Reading a minibinder interface, residue by residue

The target is the SH3 ligand-binding protein of an Acidobacteriota bacterium, or possibly one domain of it: MQTPHRKVRIKLEHRIEYPDPIRVEAGERVNVGREDADSPGWKWCKAADGREGWVPVELLSGEGAEATVLQDYSARELEVRPGEEVIVEEARHDWLLVRNGEGKRGWIPAWNTEPL

The starting design is a minibinder of 80 residues: MIILEYEKDGLTAIAEKKGKNIIWKVKKNKPNGTKHRAYKRVLKVMKKELGIPAEDLDIIGATDDENYYYFTFLPLKPFQ

Modelled complex:
Amino acid sequence: MQTPHRKVRIKLEHRIEYPDPIRVEAGERVNVGREDADSPGWKWCKAADGREGWVPVELLSGEGAEATVLQDYSARELEVRPGEEVIVEEARHDWLLVRNGEGKRGWIPAWNTEPL
Amino acid sequence: MIILEYEKDGLTAIAEKKGKNIIWKVKKNKPNGTKHRAYKRVLKVMKKELGIPAEDLDIIGATDDENYYYFTFLPLKPFQ
């Protein structure tokens, strides 16, 4: 069952600062590191292929230095410019997983957006 | 006019009041710093040091250059 789409408008530009972030599949084991004290709900993880990135804590099963990823997840971000309208597919810990008019998907911070 | 110089817990930043706006200049922390993290930290400092909670602020600008992030906030209430 798909959630009804919600559209938002981009108020402020978002650019990708760190390419090639972590991408994992459900059941994959990852090394779990620090939590971001300024953005709670995310843990820094390293996948077996060496890619690293922030993963929502609710997607990690286990305790300590390793965890099993509970669903497919990509930390890929999306570059957006003011005035664009995007479809919100998920919202997690002040970030939105969005899809643009070209069909590209990625995370952007919620504070870059405004209601239609 | 500079209203706060802040250097604590890995954040080096200056807040300046220009007209109604509060403009933050925040030094980038390479290699792992991000604009989002800097934004969240600035909001915490504004609440703690200036008494301005995030719900009383509208962010109207967010740019950067090689070494700094710049955030422009418009207070939604008359603050000095």
């Amino acid at each position: 069952m798909q959630t009804p789409h919600r559209k938002v408008r981009i108020k402020l530009e978002h650019r990708i600062e760190y390419p090639d972030p972590i991408r994992v599949e459900a059941g994959e084991r990852v090394n779990v590191g620090r939590e971001d004290a300024d953005s709670p709900g995310w843990k820094w993880c390293k996948a077996a292929d060496g890619r690293e990135g922030w993963v929502p804590v609710e997607l990690l099963s286990g305790e300590g230095a390793e965890a099993t990823v509970l669903q497919d997840y990509s930390a890929r971000e999306l570059e957006v410019r003011p005035g664009e309208e995007v479809i919100v597919e998920e919202a997690r810990h002040d970030w939105l997983l969005v899809r643009n008019g070209e069909g590209k998907r990625g995370w952007i911070p919620a504070w870059n957006t405004e209601p239609l | 006019m500079i209203i706060l110089e802040y250097e604590k817990d890995g954040l080096t930043a200056i807040a300046e009041k220009k007209g109604k706006n509060i403009i933050w200049k925040v030094k980038k922390n390479k290699p792992n710093g991000t604009k989002h993290r800097a934004y969240k930290r600035v909001l915490k400092v504004m609440k703690k040091e200036l008494g301005i909670p995030a719900e009383d602020l509208d962010i109207i600008g967010a740019t950067d250059d090689e070494n700094y992030y710049y955030f422009t906030f418009l207070p939604l209430k008359p603050f000095q």

The site on the target combines aromatic residues (Tyr18, Trp44, Trp54, Trp95, Trp111) with acidic loop residues (Glu13, Glu17, Asp36, Asp38, Asp94) and basic ones (Lys11, Arg15, Arg34). The binder meets it with its first helix, the loop before that helix, and its fourth and fifth strands. All structures here are models, and every effect on binding comes from a computed interface score rather than an experiment. Each variant makes a replacement in the working design, the best so far, and is compared with it.

What does Arg37Ile do in the binder's first helix, where the arginine forms salt bridges with target Asp36 and Asp38? The variant is predicted to bind better and becomes the working design. Isoleucine packs against target Asp36, Ser39 and Trp54, while binder Asn32 gains contact with target Trp44 and Trp54. A nonpolar side chain beside the Trp54 ring appears to be worth more than the salt bridges it displaces.

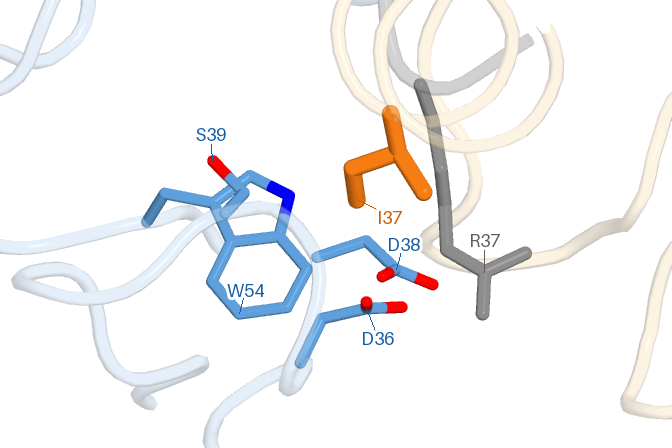
Arg37Ile with target Asp36, Asp38, Ser39 and Trp54; in the close-ups, the old side chain is gray, the new one orange and the target's residues blue. In every panel, a dashed line is a polar contact in that particular model; the text counts only contacts that most of the models share.

Binder Gly33, in the loop, hydrogen-bonds through its backbone to target Tyr18, so how does Gly33Glu fare? It is far inferior by the score. Glutamate only grazes Tyr18, and the backbone bonds from binder Pro31 to Tyr18 and from binder Asn32 to target Trp54 also disappear. The loop probably depends on the small size or unusual backbone freedom of glycine.

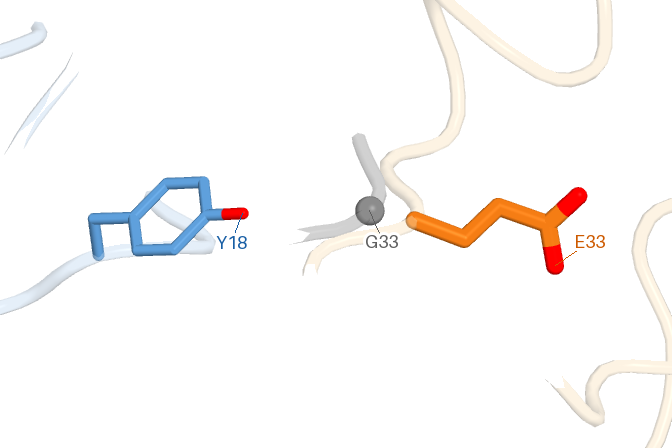
Gly33Glu beside target Tyr18.

What follows from His36Ser, at a helix position that packs against target Asp94 and Trp95 and hydrogen-bonds to Trp111? Predicted binding is worse. Serine keeps the hydrogen bond and the Trp95 contact but no longer reaches Asp94. The histidine ring likely matters for the space it fills as well as the bond it makes.

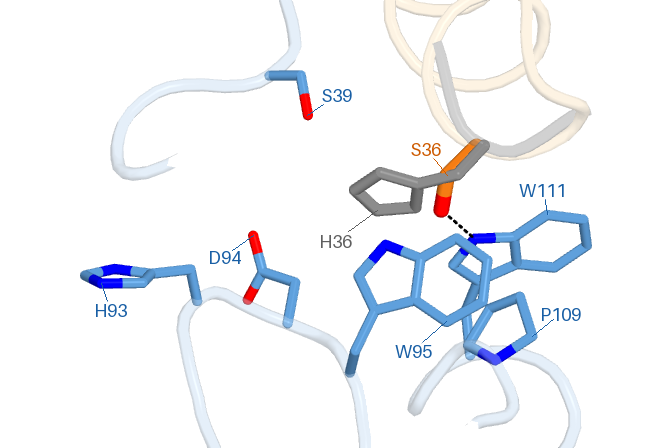
His36Ser among target Ser39, His93, Asp94, Trp95, Pro109 and Trp111.

Binder Asn32 lies against target Trp44 and Trp54, with a backbone hydrogen bond to the latter. What is the effect of Asn32Tyr? This variant is superior by the score, and the working design now carries both Ile37 and Tyr32. Tyrosine keeps the backbone bond and packs against target Arg34 and Trp44, while binder Lys28 gains a salt bridge with target Glu17. A broad ring plausibly suits the flat faces of arginine and tryptophan.

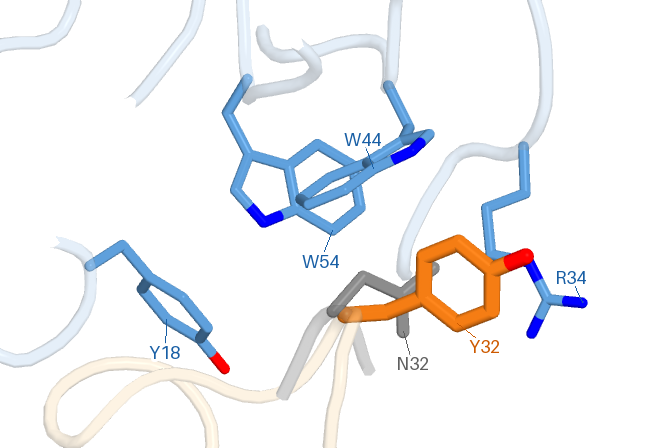
Asn32Tyr with target Tyr18, Arg34, Trp44 and Trp54.

How does Tyr32Leu compare, exchanging that ring on target Arg34 and Trp44 for an aliphatic side chain? It is predicted to bind much worse. Leucine finds no stable contact, and binder Pro31 and Gly33 lose their backbone bonds to target Tyr18. Hydrophobicity alone seems insufficient to seat this loop.

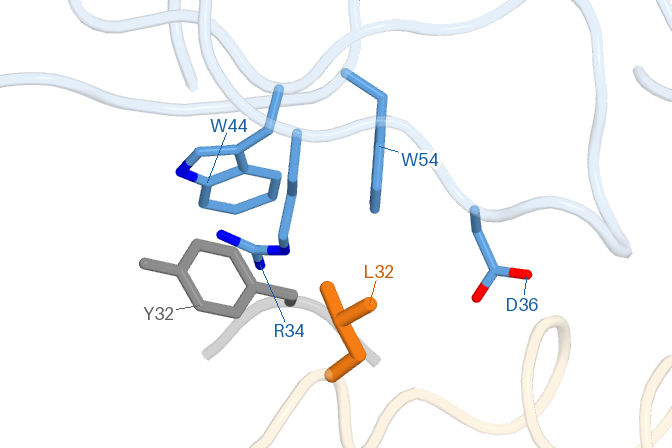
Tyr32Leu with target Arg34, Asp36, Trp44 and Trp54.

On the binder's fifth strand, Tyr69 both packs against target Glu17 and hydrogen-bonds to it. What comes of Tyr69Ala? By the score, the variant is greatly inferior. Alanine makes no lasting contact with the target, and binder Lys35 loses a hydrogen bond to target His14. The tyrosine probably anchors this side of the interface, though removing ring and hydroxyl together cannot show which matters more.

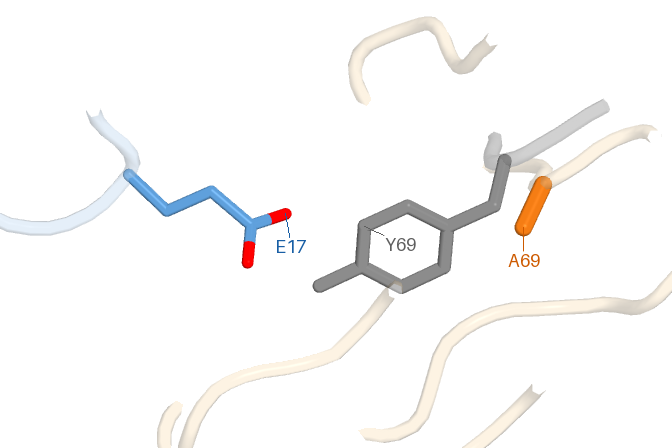
Tyr69Ala beside target Glu17.

What happens with Tyr39Leu, where the binder's helix rests a tyrosine on target Trp111? The prediction is for worse binding. Leucine still touches Trp111, but binder Phe71 no longer does, and binder Ile37 loses target Trp54. The larger ring may help hold neighboring side chains in place against the target.

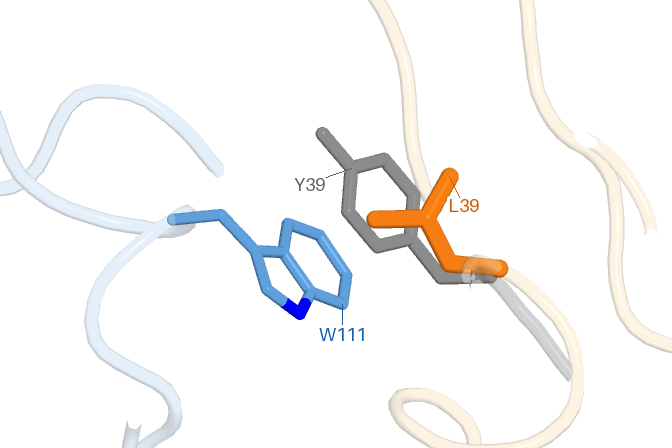
Tyr39Leu beside target Trp111.

Binder Tyr32 packs against the positively charged target Arg34, as well as Trp44, so what does Tyr32Asp bring? It is inferior by the score. Aspartate does form a salt bridge with Arg34, touches Trp44 and Trp54, and keeps the backbone bond. However, like charges now sit close together: binder Arg41 by target Arg34, and binder Asp64 by target Glu17. The new bridge apparently cannot offset these pairings and the loss of the ring.

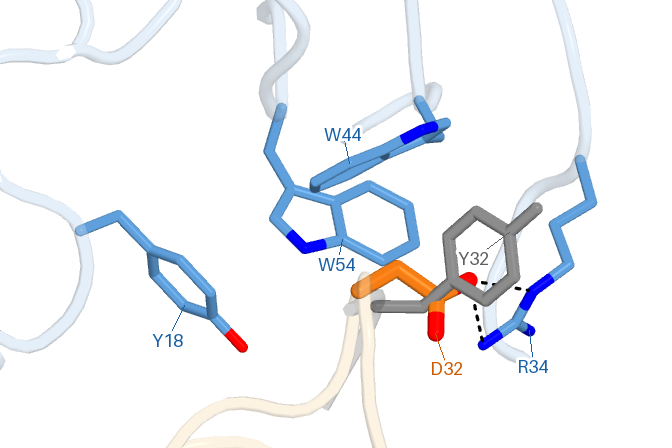
Tyr32Asp with target Tyr18, Arg34, Trp44 and Trp54.

Ile59, on the binder's fourth strand, packs against target Leu12 and Trp111 and makes a backbone hydrogen bond to Lys11. How does Ile59Gln perform? Binding is predicted to be far worse. Glutamine keeps all the same partners, so the contacts do not explain the drop. One possibility is the cost of burying a polar amide between nonpolar side chains.

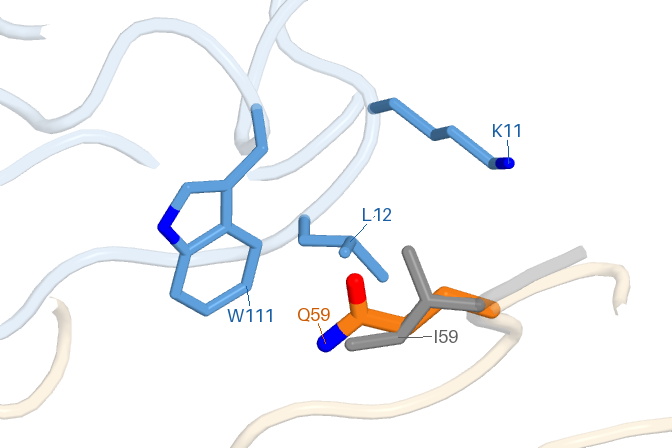
Ile59Gln with target Lys11, Leu12 and Trp111.

What about Lys40Tyr, at a helix position where lysine lies against target Asp38 and forms a salt bridge with Asp94? The variant is markedly inferior by the score. Tyrosine packs against both aspartates and Trp111, but the salt bridge is gone, as is the one between binder Lys28 and target Glu17. Between these acidic residues, positive charge seems more useful than added packing.

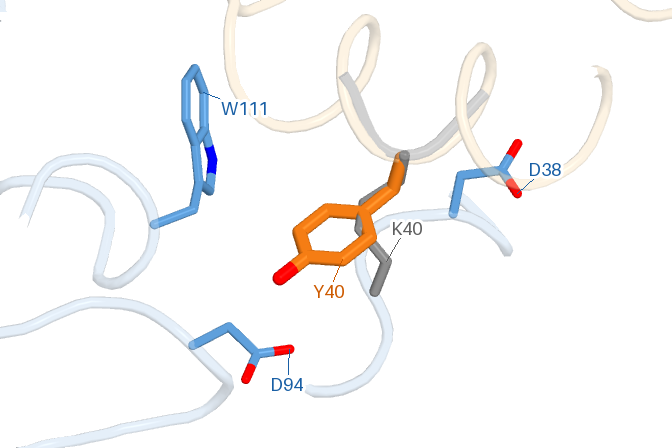
Lys40Tyr with target Asp38, Asp94 and Trp111.

Binder Ile37 sits against target Asp36, Ser39 and Trp54. What does the larger side chain of Ile37Phe do there? It is predicted to bind worse. Phenylalanine touches the same residues, but the salt bridges from binder Arg41 to target Asp36 and from binder Lys28 to target Glu17 are lost. The ring may be bulky enough to shift the helix.

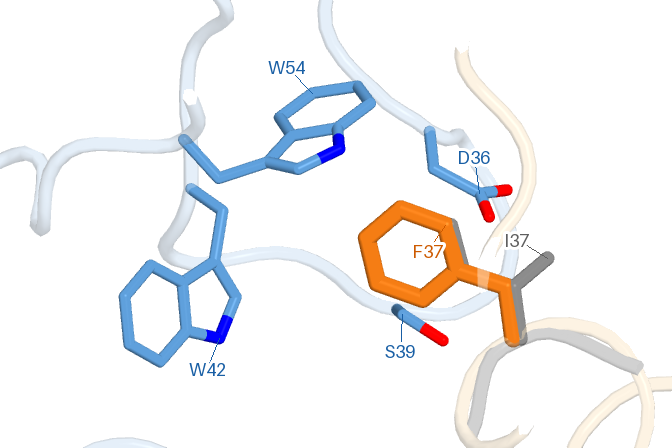
Ile37Phe with target Asp36, Ser39, Trp42 and Trp54.

How does Ala62Glu turn out, on the fourth strand where the binder's alanine touches target Leu12 and Trp111? The score marks it as inferior. Glutamate keeps Trp111 but loses Leu12, and although binder Lys35 gains contacts with target His14, Pro109 and Asn112, the Lys28 salt bridge breaks. A long, charged side chain is probably a poor match for this nonpolar spot.

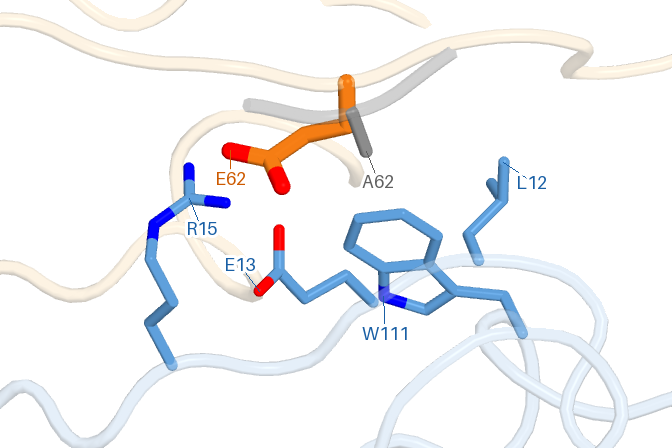
Ala62Glu with target Leu12, Glu13, Arg15 and Trp111.

What results from Ile37Val, which takes a single carbon from the binder side chain that meets target Asp36, Ser39 and Trp54? Predicted binding becomes much worse. Valine reaches only Asp36, and the Lys28 salt bridge is again absent. Taken with the phenylalanine variant, this suggests a close size preference: long enough to reach Trp54, without the bulk of a ring.

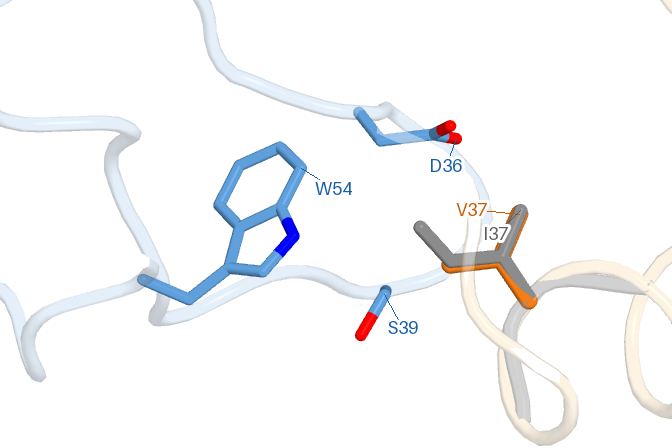
Ile37Val with target Asp36, Ser39 and Trp54.

Binder Pro31, in the loop, makes a backbone hydrogen bond to target Tyr18. What does Pro31Thr change? The variant is inferior by the score. Threonine merely brushes target Tyr18 and Trp44, and both the backbone bond and the Lys28 salt bridge are lost. Proline's rigid ring may hold the backbone in position for that bond.

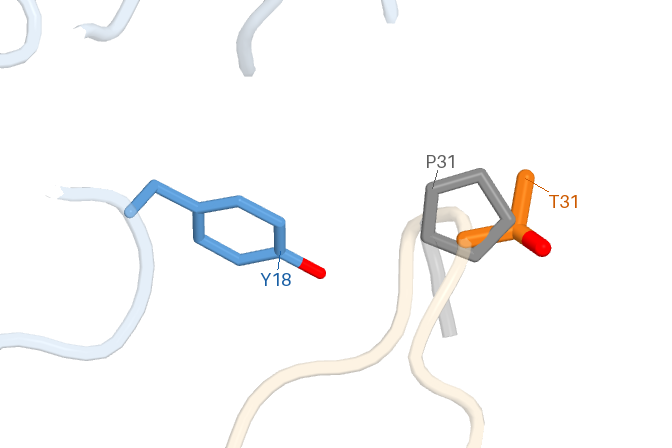
Pro31Thr beside target Tyr18.

And Pro31Ala, which puts a small, unbranched residue at the same backbone link to target Tyr18? It too is predicted to bind worse. Alanine has only faint contact with Tyr18, and the same bond and bridge disappear. This points toward the loss of proline itself, rather than threonine's hydroxyl or branching.

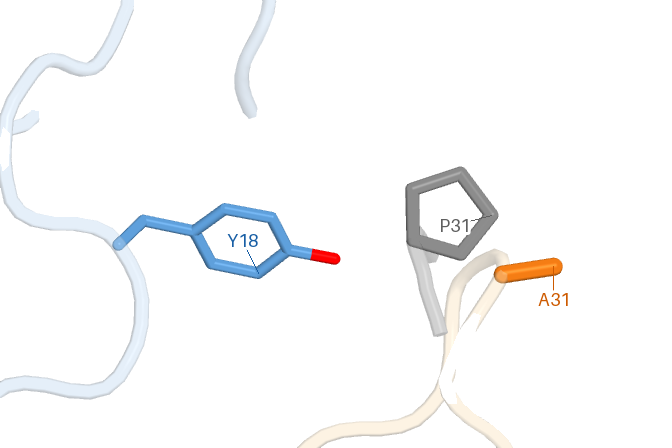
Pro31Ala beside target Tyr18.

Where binder Tyr39 rests on target Trp111, what is the result of Tyr39Val? It is far inferior by the score. Valine still contacts Trp111, but binder Phe71 loses that contact, as it does with leucine here. The larger penalty is consistent with valine filling even less of the space, and it also suits a helix less well.

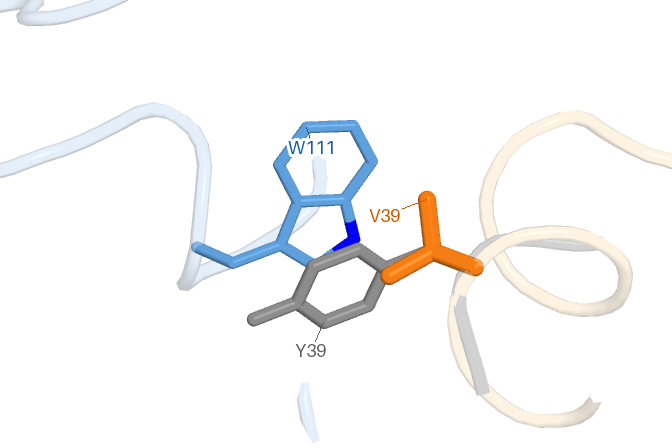
Tyr39Val beside target Trp111.

How does Pro31Leu fare, with a larger nonpolar residue in place of the proline that bonds to target Tyr18? Worse binding is predicted. Leucine makes only glancing contact with target Arg34, the Tyr18 bond and Lys28 salt bridge are gone, and binder Tyr32 loses its backbone bond to target Trp54. Polar, small and large substitutes all fall short, which supports a role for proline in shaping the loop.

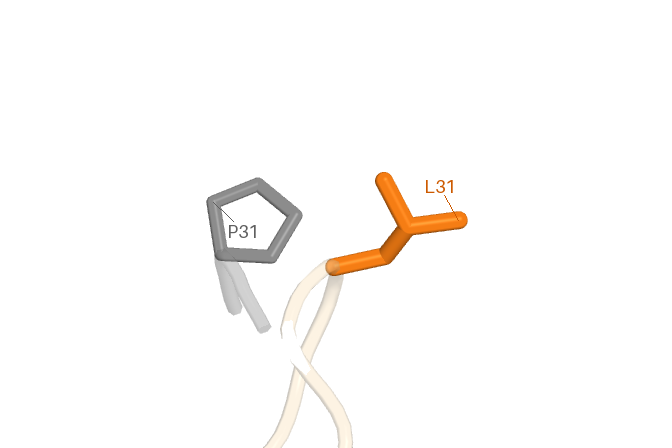
Pro31Leu, with the old binder laid onto the new pose and no target residue close enough to be drawn.

Binder Phe71, on the fifth strand, packs against target Trp111. What does Phe71Gln do? The variant is far inferior by the score, and the model cannot place it on the target with confidence, so its contacts cannot be interpreted. A polar side chain may disrupt the nonpolar cluster around Trp111, or the binder's own packing.

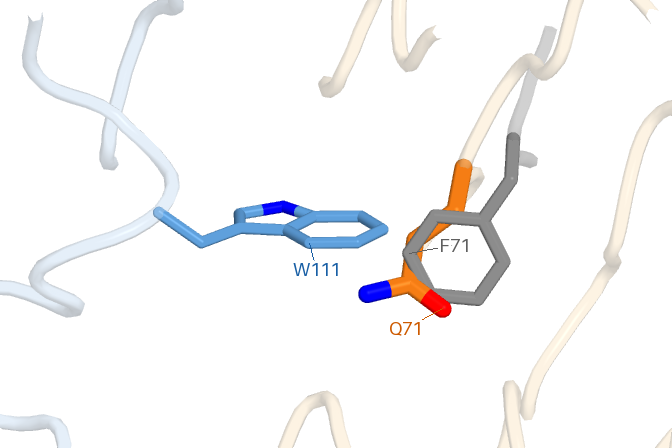
Phe71Gln beside target Trp111.

The best design overall is Arg37Ile + Asn32Tyr, which is predicted to bind better than the start and has a confidently modelled interface: MIILEYEKDGLTAIAEKKGKNIIWKVKKNKPYGTKHIAYKRVLKVMKKELGIPAEDLDIIGATDDENYYYFTFLPLKPFQ

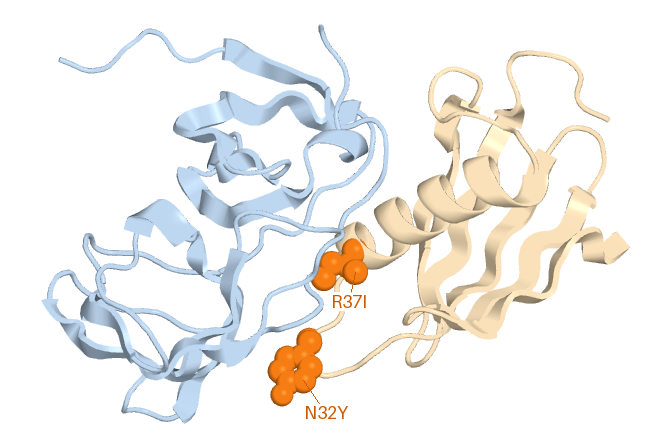
The whole final complex, with the target pale blue, the binder pale orange and the side chains that differ from the start as orange spheres.

For this target, the predictions favor a nonpolar cluster around its Trp111 and Leu12: aromatic rings at binder positions 39 and 71, isoleucine at 59 and a small alanine at 62, with His36 adding a hydrogen bond and packing against target Asp94 and Trp95. They favor a Pro31, Tyr32, Gly33 loop, whose backbone bonds to target Tyr18 and Trp54 while its tyrosine covers Arg34 and Trp44. Binder position 37 does best with isoleucine reaching target Trp54, position 40 with a positive charge for target Asp94, and position 69 with tyrosine at target Glu17.

The predictions argue against putting polar or charged side chains at binder positions 59, 62 and 71, shrinking the rings at 32, 36, 39 and 69, using a smaller or bulkier residue at 37, and replacing the loop's proline or glycine. Salt bridges are best judged by location: the modelled interface benefits from keeping the one at binder position 40, but prefers well-fitted packing at 32 and 37.